# A nanobody against 7,8-dihydroneopterin aldolase

The target, 7,8-dihydroneopterin aldolase: MNFNLATIKIKNLRLRTYIGINEDEIKNKQDVVVNVKIDYDAEKATNTDDMSDALNYKTITKAIIKLVEDNRFSLLEKLTADVLSIAAEHSSVRYAEVEVDKPHALRFSDSVSLTLSCNKTG

The starting nanobody, numbered sequentially rather than by an antibody scheme: QVKLEESGGGSVQTGGSLRLTCAASGRTSRIFYMGWFRQAPGKEREFVSGISWYLGSTGYADSVKGRFTISRDNAKNTVDLQMNSLKPEDTAIYYCAALTRFGPSTSEDEYDYWGQGTQVTVSS

The predicted pose of the binder on its target:
């Protein structure tokens, strides 16, 4: 019996960065919340129990933190797309999805979020 | 804008070693993958090695696997190519290139920024 794709989720990764074009947003960091879903081919790792065969979610998380915290962003689209590029890089990935929230971006709501996703055949 | 500068090229005997360095400057946060390509006289430019800027994963052309090692130093914004056990067939102009969209690629057409190249000559 073969497994379907495995899914790893990075849930509610809270980071701080510059996001937006208003003067306050240019001068001050804001909280953003990052959610990542990665569907990947885990067949080899489930058979070998070898770390070299597994998707390294710690390395992916560290790369996302560095990207988001070390850069400035004007558009939520760009921030989300850049995170998605990291999440989808490994060759075992078949689908990736990233949602980025700006908490407190709207009065009376918890957040505004943007979600981007991609399919990979490789 | 991203600017790339190669260094470390030169002449060496067969079996020798050289270390190439690519220094990136400008908007380096836009870099997702760095590649080394080479072009021998009369041949098309070919992929040699590459490294993910953020993840650190590496790729190598079959002709250099086991002899070349790529590494990065994100604090210095540099990528190094350690070339060991050099052969006359490795003689070429070596180019550093940066890919600023999507993941790894061996296709030169996908790379957005290029250095001017550095000559490597391996004599018998």
């Amino acid at each position: 019996m073969n497994f379907n794709l495995a899914t790893i989720k990075i849930k509610n990764l809270r980071l701080r960065t510059y996001i937006g074009i208003n003067e306050d947003e240019i001068k001050n960091k804001q909280d953003v919340v990052v959610n990542v879903k990665i569907d990947y081919d885990a067949e080899k790792a489930t058979n070998t129990d070898d770390m070299s065969d597994a998707l390294n979610y710690k390395t992916i998380t560290k790369a996302i933190i560095k990207l988001v915290e070390d850069n400035r962003f004007s558009l939520l689209e760009k921030l989300t797309a850049d995170v998605l590029s990291i999440a989808a890089e490994h060759s075992s990935v078949r689908y990736a999805e990233v949602e980025v929230d700006k908490p407190h971006a709207l009065r009376f709501s918890d957040s505004v979020s943007l979600t981007l996703s991609c399919n990979k055949t490789g | 804008q991203v600017k790339l500068e190669e260094s470390g090229g030169g002449s060496v005997q067969t079996g020798g070693s050289l270390r190439l360095t690519c220094a990136a400057s400008g908007r380096t946060s836009r870099i997702f993958y760095m590649g080394w390509f080479r072009q021998a006289p009369g041949k098309e430019r070919e992929f040699v090695s590459g490294i993910s800027w953020y993840l650190g994963s590496t790729g190598y052309a079959d002709s250099v696997k086991g002899r070349f090692t790529i590494s990065r130093d994100n604090a210095k914004n540099t990528v190094d190519l350690q070339m060991n056990s050099l052969k006359p067939e490795d003689t070429a102009i070596y180019y550093c290139a940066a890919l600023t969209r999507f993941g790894p690629s061996t296709s030169e057409d996908e790379y957005d920024y290029w250095g001017q190249g550095t000559q490597v000559t391996v004599s018998s």

Every structure and binding effect here is predicted by computer, not measured.

## CDR2 and the target's helices

Round 1 changes the binder in three places: arginine 30 to tryptophan, serine 52 to valine and leucine 55 to phenylalanine. The predicted outcome is a large decline in binding from the starting design, our baseline. The variant has no reliable pose, so explanations must come from the old contacts. Ser52 hydrogen-bonds to the target's Glu89, which valine cannot do. Leu55 nestles against the target's Thr59, Ile60, Ala63, Ile86 and Glu89, where a ring may not fit.

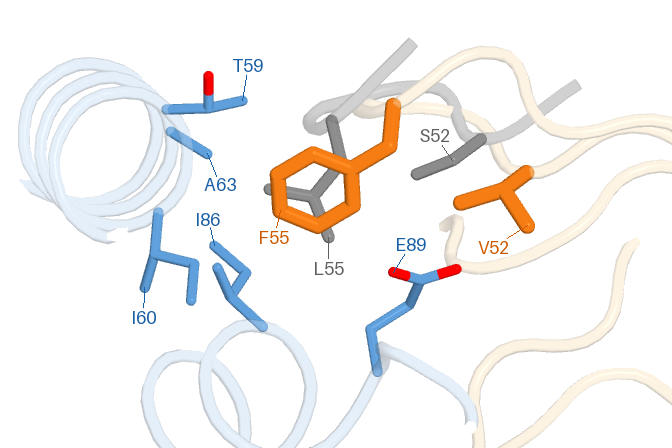
Leucine 55 to phenylalanine and serine 52 to valine near target Ile60, Ile86 and Glu89, with old side chains gray, new ones orange and target residues blue. Each close-up shows one of several predicted models, with close polar atoms joined by dashes; the text follows the consensus of the predictions, so the two can differ.

For round 2, consider phenylalanine 32 to tyrosine, leucine 55 to phenylalanine and glycine 103 to serine. Predicted affinity falls far below the baseline, again without a trustworthy pose. Phe32 rests on the target's Leu67, Asp82 and Ser85, where an added hydroxyl may be awkward. Phe55 is common to both rounds, making it a suspect, though it is never tested alone.

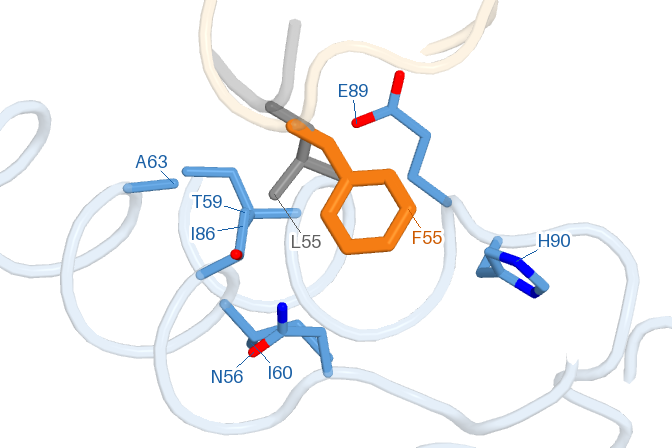
Leucine 55 to phenylalanine among target Thr59, Ile60, Ala63 and Ile86.

Round 3 evaluates leucine 55 to isoleucine. This binder is predicted to bind far more strongly and becomes the baseline. Ile55 touches the same target residues as leucine, but branches closer to the backbone, which may suit this largely nonpolar patch better. In CDR1, Ser29 now packs against the target's Asp70, and Arg30 packs against and hydrogen-bonds to its Asn71, suggesting that the whole binder seats better.

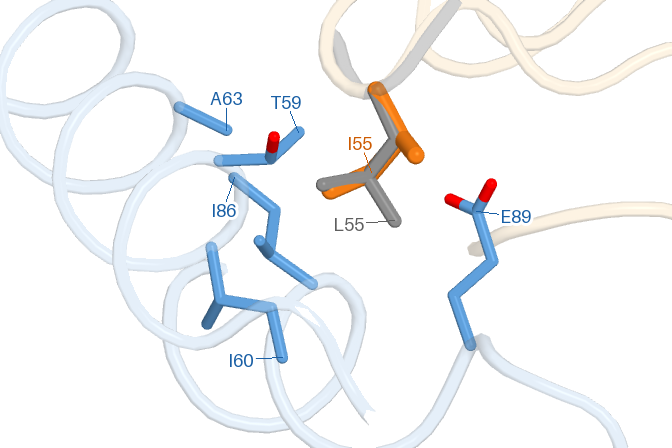
Leucine 55 to isoleucine beside target Thr59, Ile60, Ala63, Ile86 and Glu89.

## Around the target's Asn71 and Glu89

Carrying serine 29 to alanine, arginine 30 to asparagine and tyrosine 54 to methionine, the round 4 binder is predicted to be far weaker than the baseline. No dependable pose emerges. Alanine lacks the hydroxyl Ser29 offers the target's Asp70 and Asn71, and asparagine cannot replace Arg30's salt bridge to target Asp82. Methionine gives up Tyr54's hydrogen bond to Asn71 and the ring lying across the target's Ala63, Lys66, Leu67 and Ile86.

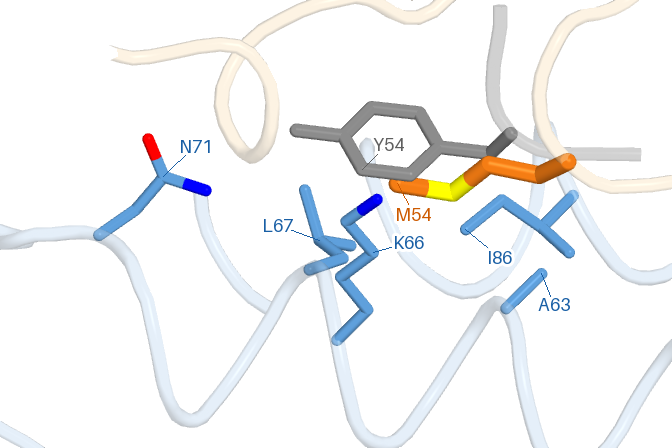
Tyrosine 54 to methionine near target Lys66, Leu67, Asn71 and Ile86.

In round 5, predicted binding after serine 52 to leucine, isoleucine 55 to valine and proline 104 to valine is much weaker. The binder's placement becomes uncertain. Leucine cannot keep Ser52's hydrogen bond to the target's Glu89, against which Pro104 also packs, and the shorter Val55 may underfill its patch.

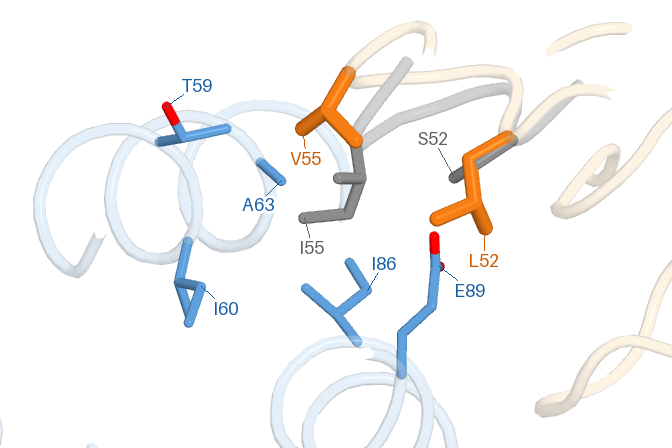
Isoleucine 55 to valine and serine 52 to leucine, overlaid on the baseline pose near target Ile60, Ile86 and Glu89.

Round 6 makes three mutations: tyrosine 54 to aspartate, isoleucine 55 to valine and glycine 103 to proline. The computed outcome is a steep decline. The binder shifts, with Asp54 forming salt bridges to the target's Lys62 and Lys66, while Val55 touches only target Glu89. Proline, lacking a backbone NH, loses Gly103's hydrogen bond to target Ser85, and Ser29 lets go of target Asn71. The new charge pairs apparently cannot repay these losses.

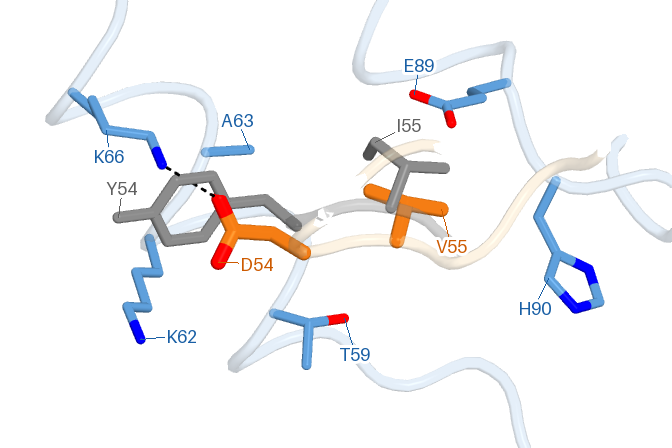
Tyrosine 54 to aspartate and isoleucine 55 to valine near target Lys62, Lys66 and Glu89, with the old binder overlaid on the new pose.

For round 7, consider serine 52 to aspartate, isoleucine 55 to leucine and glycine 103 to threonine. Predicted affinity is sharply lowered, and no pose is convincing. Leu55 undoes the round 3 gain, while Asp52 would put a negative charge beside the target's Glu89. Threonine may also strain the backbone where Gly103 meets target Ser85.

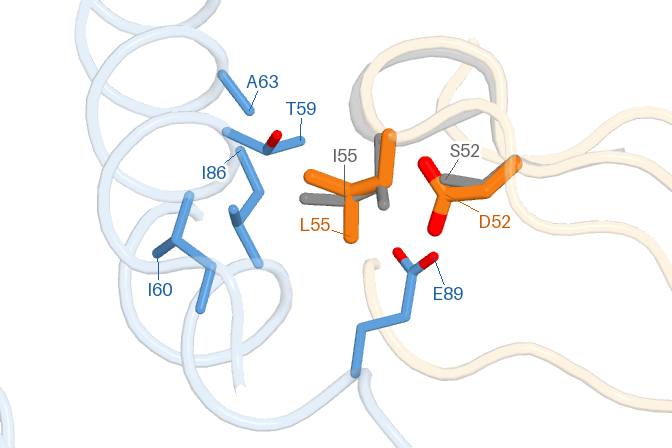
Isoleucine 55 to leucine and serine 52 to aspartate, overlaid on the baseline pose near target Ile86 and Glu89.

## The target's Asp82 and the neighboring helical surface

Round 8 evaluates phenylalanine 32 to arginine, serine 57 to threonine and leucine 99 to arginine. This binder is predicted to bind more strongly, and all three mutations enter the baseline. Arg32 trades packing on the target's Leu67, Asp82 and Ile86 for a salt bridge to Asp82, while the binder's Phe102 takes up packing on Leu67, Asp82 and Ser85. Thr57 keeps the hydrogen bond to target Glu89, and position 99 still has no steady contact. Ser29 and Arg30 lose some hold on target Asn71. The salt bridge and Phe102's packing plausibly outweigh that, but no mutation can be credited alone.

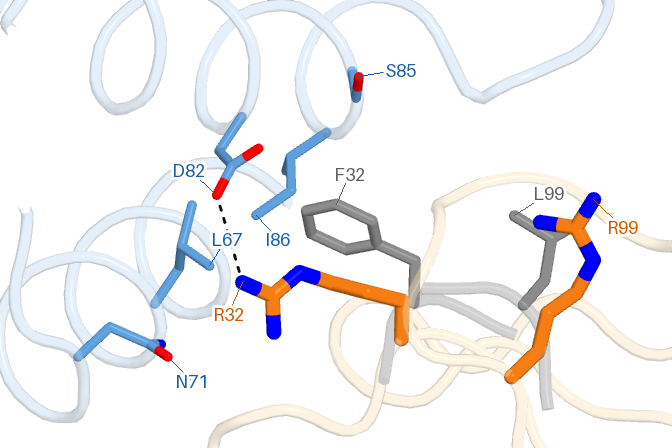
Phenylalanine 32 to arginine and leucine 99 to arginine, with target Leu67, Asp82, Ser85 and Ile86.

With isoleucine 55 to histidine, threonine 57 to tyrosine and phenylalanine 102 to asparagine, round 9 is expected to give a much weaker binder. Its pose is unresolved. Polar groups replace the hydrophobic Ile55 and Phe102, both of which lean on the target's Ile86, and tyrosine displaces the small hydroxyl serving target Glu89.

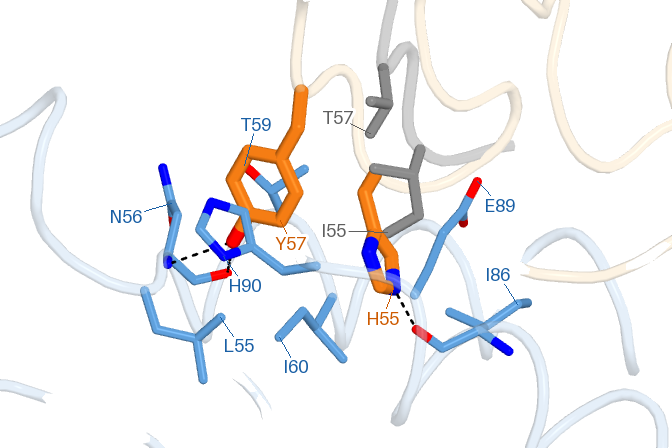
Isoleucine 55 to histidine and threonine 57 to tyrosine near target Ile60, Glu89 and His90.

In round 10, modelled binding after tyrosine 54 to proline, isoleucine 55 to threonine and glycine 56 to threonine is far weaker. No credible pose remains. CDR2 loses its aromatic ring and part of its aliphatic surface. Gly56 only grazes the target's Glu89, but removing a glycine while adding a proline may reshape the loop.

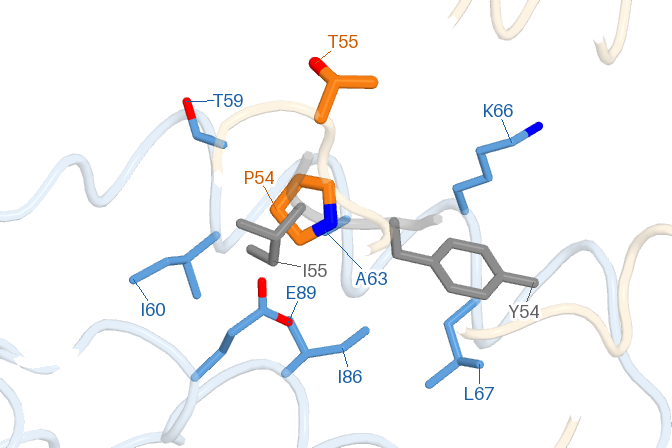
Tyrosine 54 to proline and isoleucine 55 to threonine, overlaid on the baseline pose near target Ala63, Leu67 and Ile86.

Round 11 introduces arginine 30 to histidine, arginine 32 to glycine and threonine 57 to serine. The predicted result is a large decline, with no settled pose. Arg30 by now only brushes the target's Asn71, and Ser57 has bonded to target Glu89 before, so losing Arg32's salt bridge to target Asp82 seems the likeliest cause.

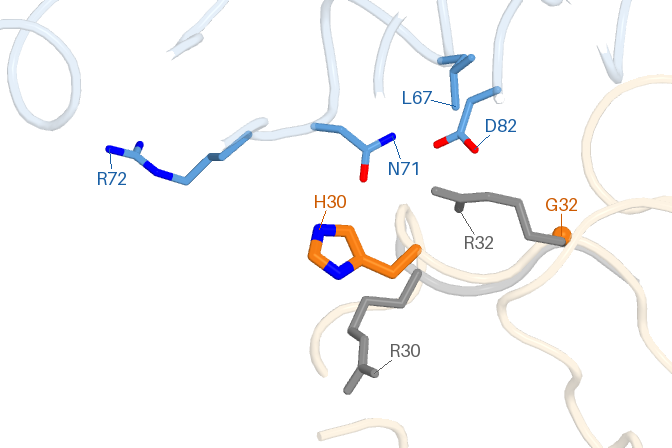
Arginine 30 to histidine and arginine 32 to glycine near target Asn71 and Asp82.

For round 12, consider serine 52 to aspartate, isoleucine 55 to threonine and phenylalanine 102 to threonine. Computed affinity is greatly lowered, and the pose is indeterminate. Asp52 again risks repelling the target's Glu89. Threonine branches like isoleucine, but is probably too small and polar to replace either hydrophobic side chain.

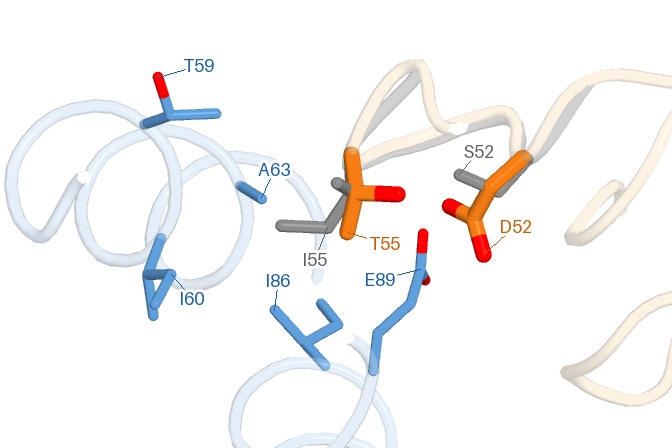
Isoleucine 55 to threonine and serine 52 to aspartate, overlaid on the baseline pose near target Ile60, Ile86 and Glu89.

Round 13 evaluates arginine 32 to glutamine, isoleucine 55 to arginine and phenylalanine 102 to asparagine. This binder is predicted to bind far more weakly and cannot be reliably placed. Neutral glutamine cannot form the salt bridge to the target's Asp82, Arg55 brings charge into a largely nonpolar patch, and Asn102 removes the ring covering target Leu67 and Ile86.

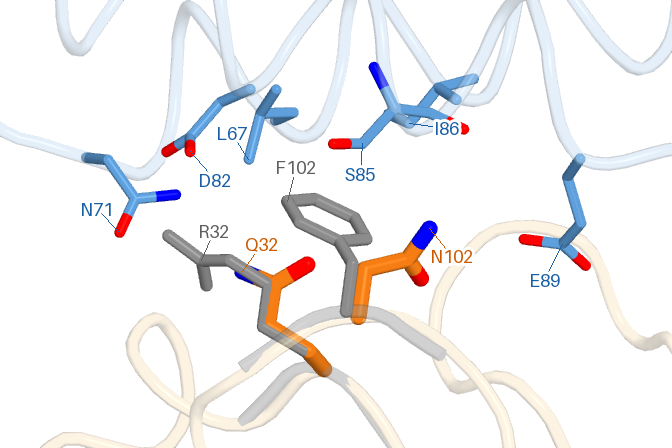
Phenylalanine 102 to asparagine and arginine 32 to glutamine, overlaid on the baseline pose near target Leu67, Asp82 and Ile86.

## CDR3 and the edge of the interface

Carrying only arginine 101 to threonine, the round 14 binder is predicted to be about as strong as the baseline, which stays unchanged. Neither side chain touches the target consistently, which probably explains the indifference.

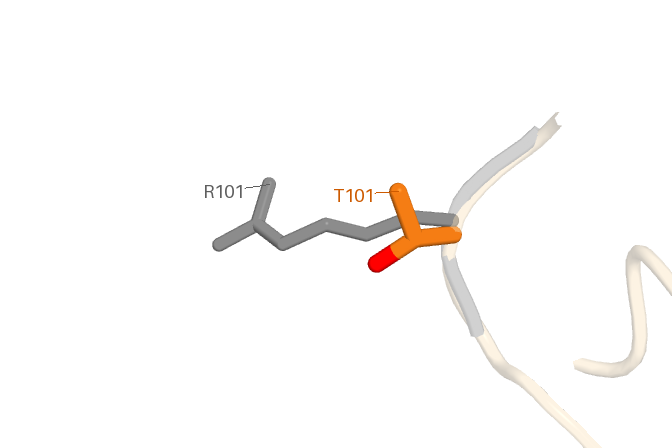
Arginine 101 to threonine, with no target residue close enough to draw.

In round 15, predicted binding after threonine 57 to tyrosine is weaker. The ring packs against the target's Glu89 and His90, but the hydrogen bond to Glu89 disappears. Ile55 also loses target Ile86, and Ser29 loses hydrogen bonds to target Asp70 and Asn71, suggesting that the bulk nudges the binder out of place.

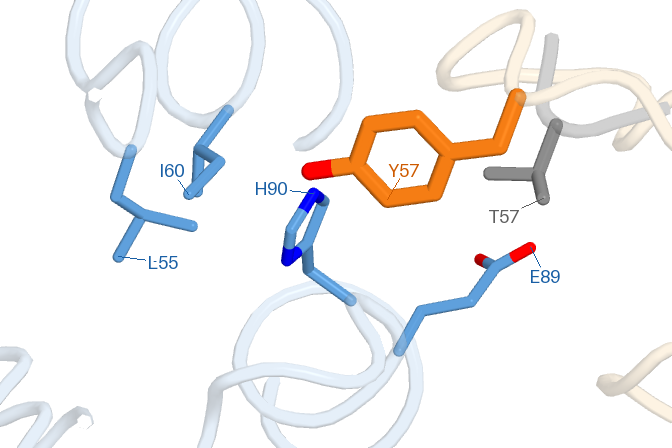
Threonine 57 to tyrosine beside target Glu89 and His90.

Round 16 combines arginine 101 to threonine, proline 104 to arginine and glutamate 108 to aspartate. The predicted outcome is an improvement, and all three are kept. None of these positions has a steady target contact before or after. Ser29 regains a hydrogen bond to target Asn71 and Phe102 leaves target Leu67, but the contacts do not clearly explain the gain. Since Thr101 alone was neutral, the other mutations or the combination may act through loop shape or charge.

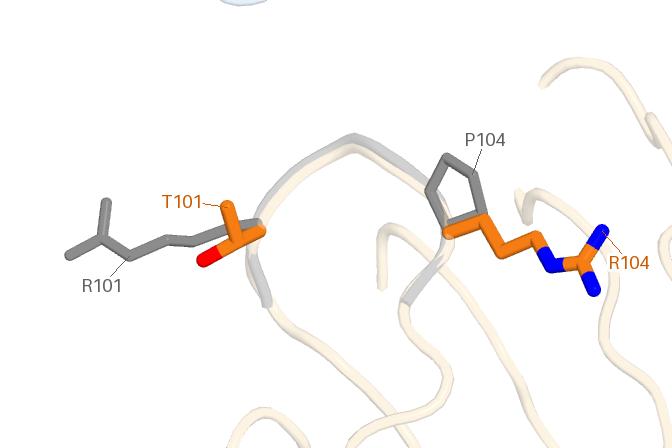
Arginine 101 to threonine and proline 104 to arginine, with no target residue close enough to draw.

## What this target wants

The best design carries the mutations from rounds 3, 8 and 16, has a confidently modelled interface, and is predicted to bind far better than the start: QVKLEESGGGSVQTGGSLRLTCAASGRTSRIRYMGWFRQAPGKEREFVSGISWYIGTTGYADSVKGRFTISRDNAKNTVDLQMNSLKPEDTAIYYCAARTTFGRSTSDDEYDYWGQGTQVTVSS

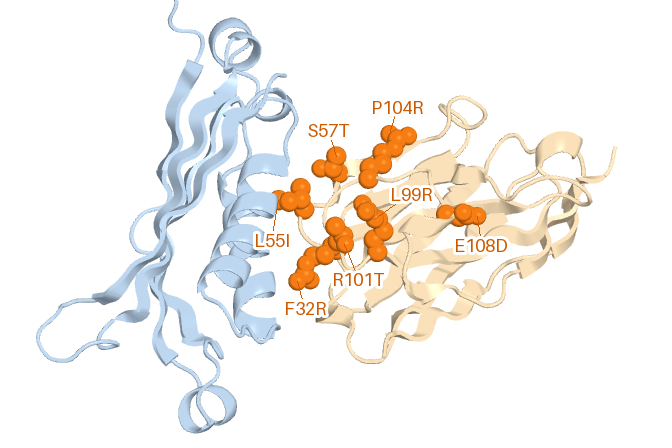
The final complex, with the target pale blue, the binder pale orange and side chains that differ from the start as orange spheres.

The predictions favor a hydrophobic center on the target's helices. Isoleucine at binder position 55 is the best-supported choice, clearly outperforming leucine against target Thr59, Ile60, Ala63 and Ile86. Beside it, they favor aromatic rings: Tyr54 over target Ala63, Lys66, Leu67 and Ile86, and Phe102 over Asp82, Ser85 and Ile86.

Around that center, they favor matched polar partners: Arg32 for the target's Asp82, small hydroxyl side chains at 52 and 57 for its Glu89, and Ser29 and Tyr54's hydroxyl for its Asn71.

They disfavor bulky tyrosine at 57. Less certainly, because these mutations only came in groups, they also disfavor aromatic, smaller or polar residues at 55, acidic or nonpolar ones at 52, replacing Gly103, and losing the charge at 32 or the rings at 54 and 102.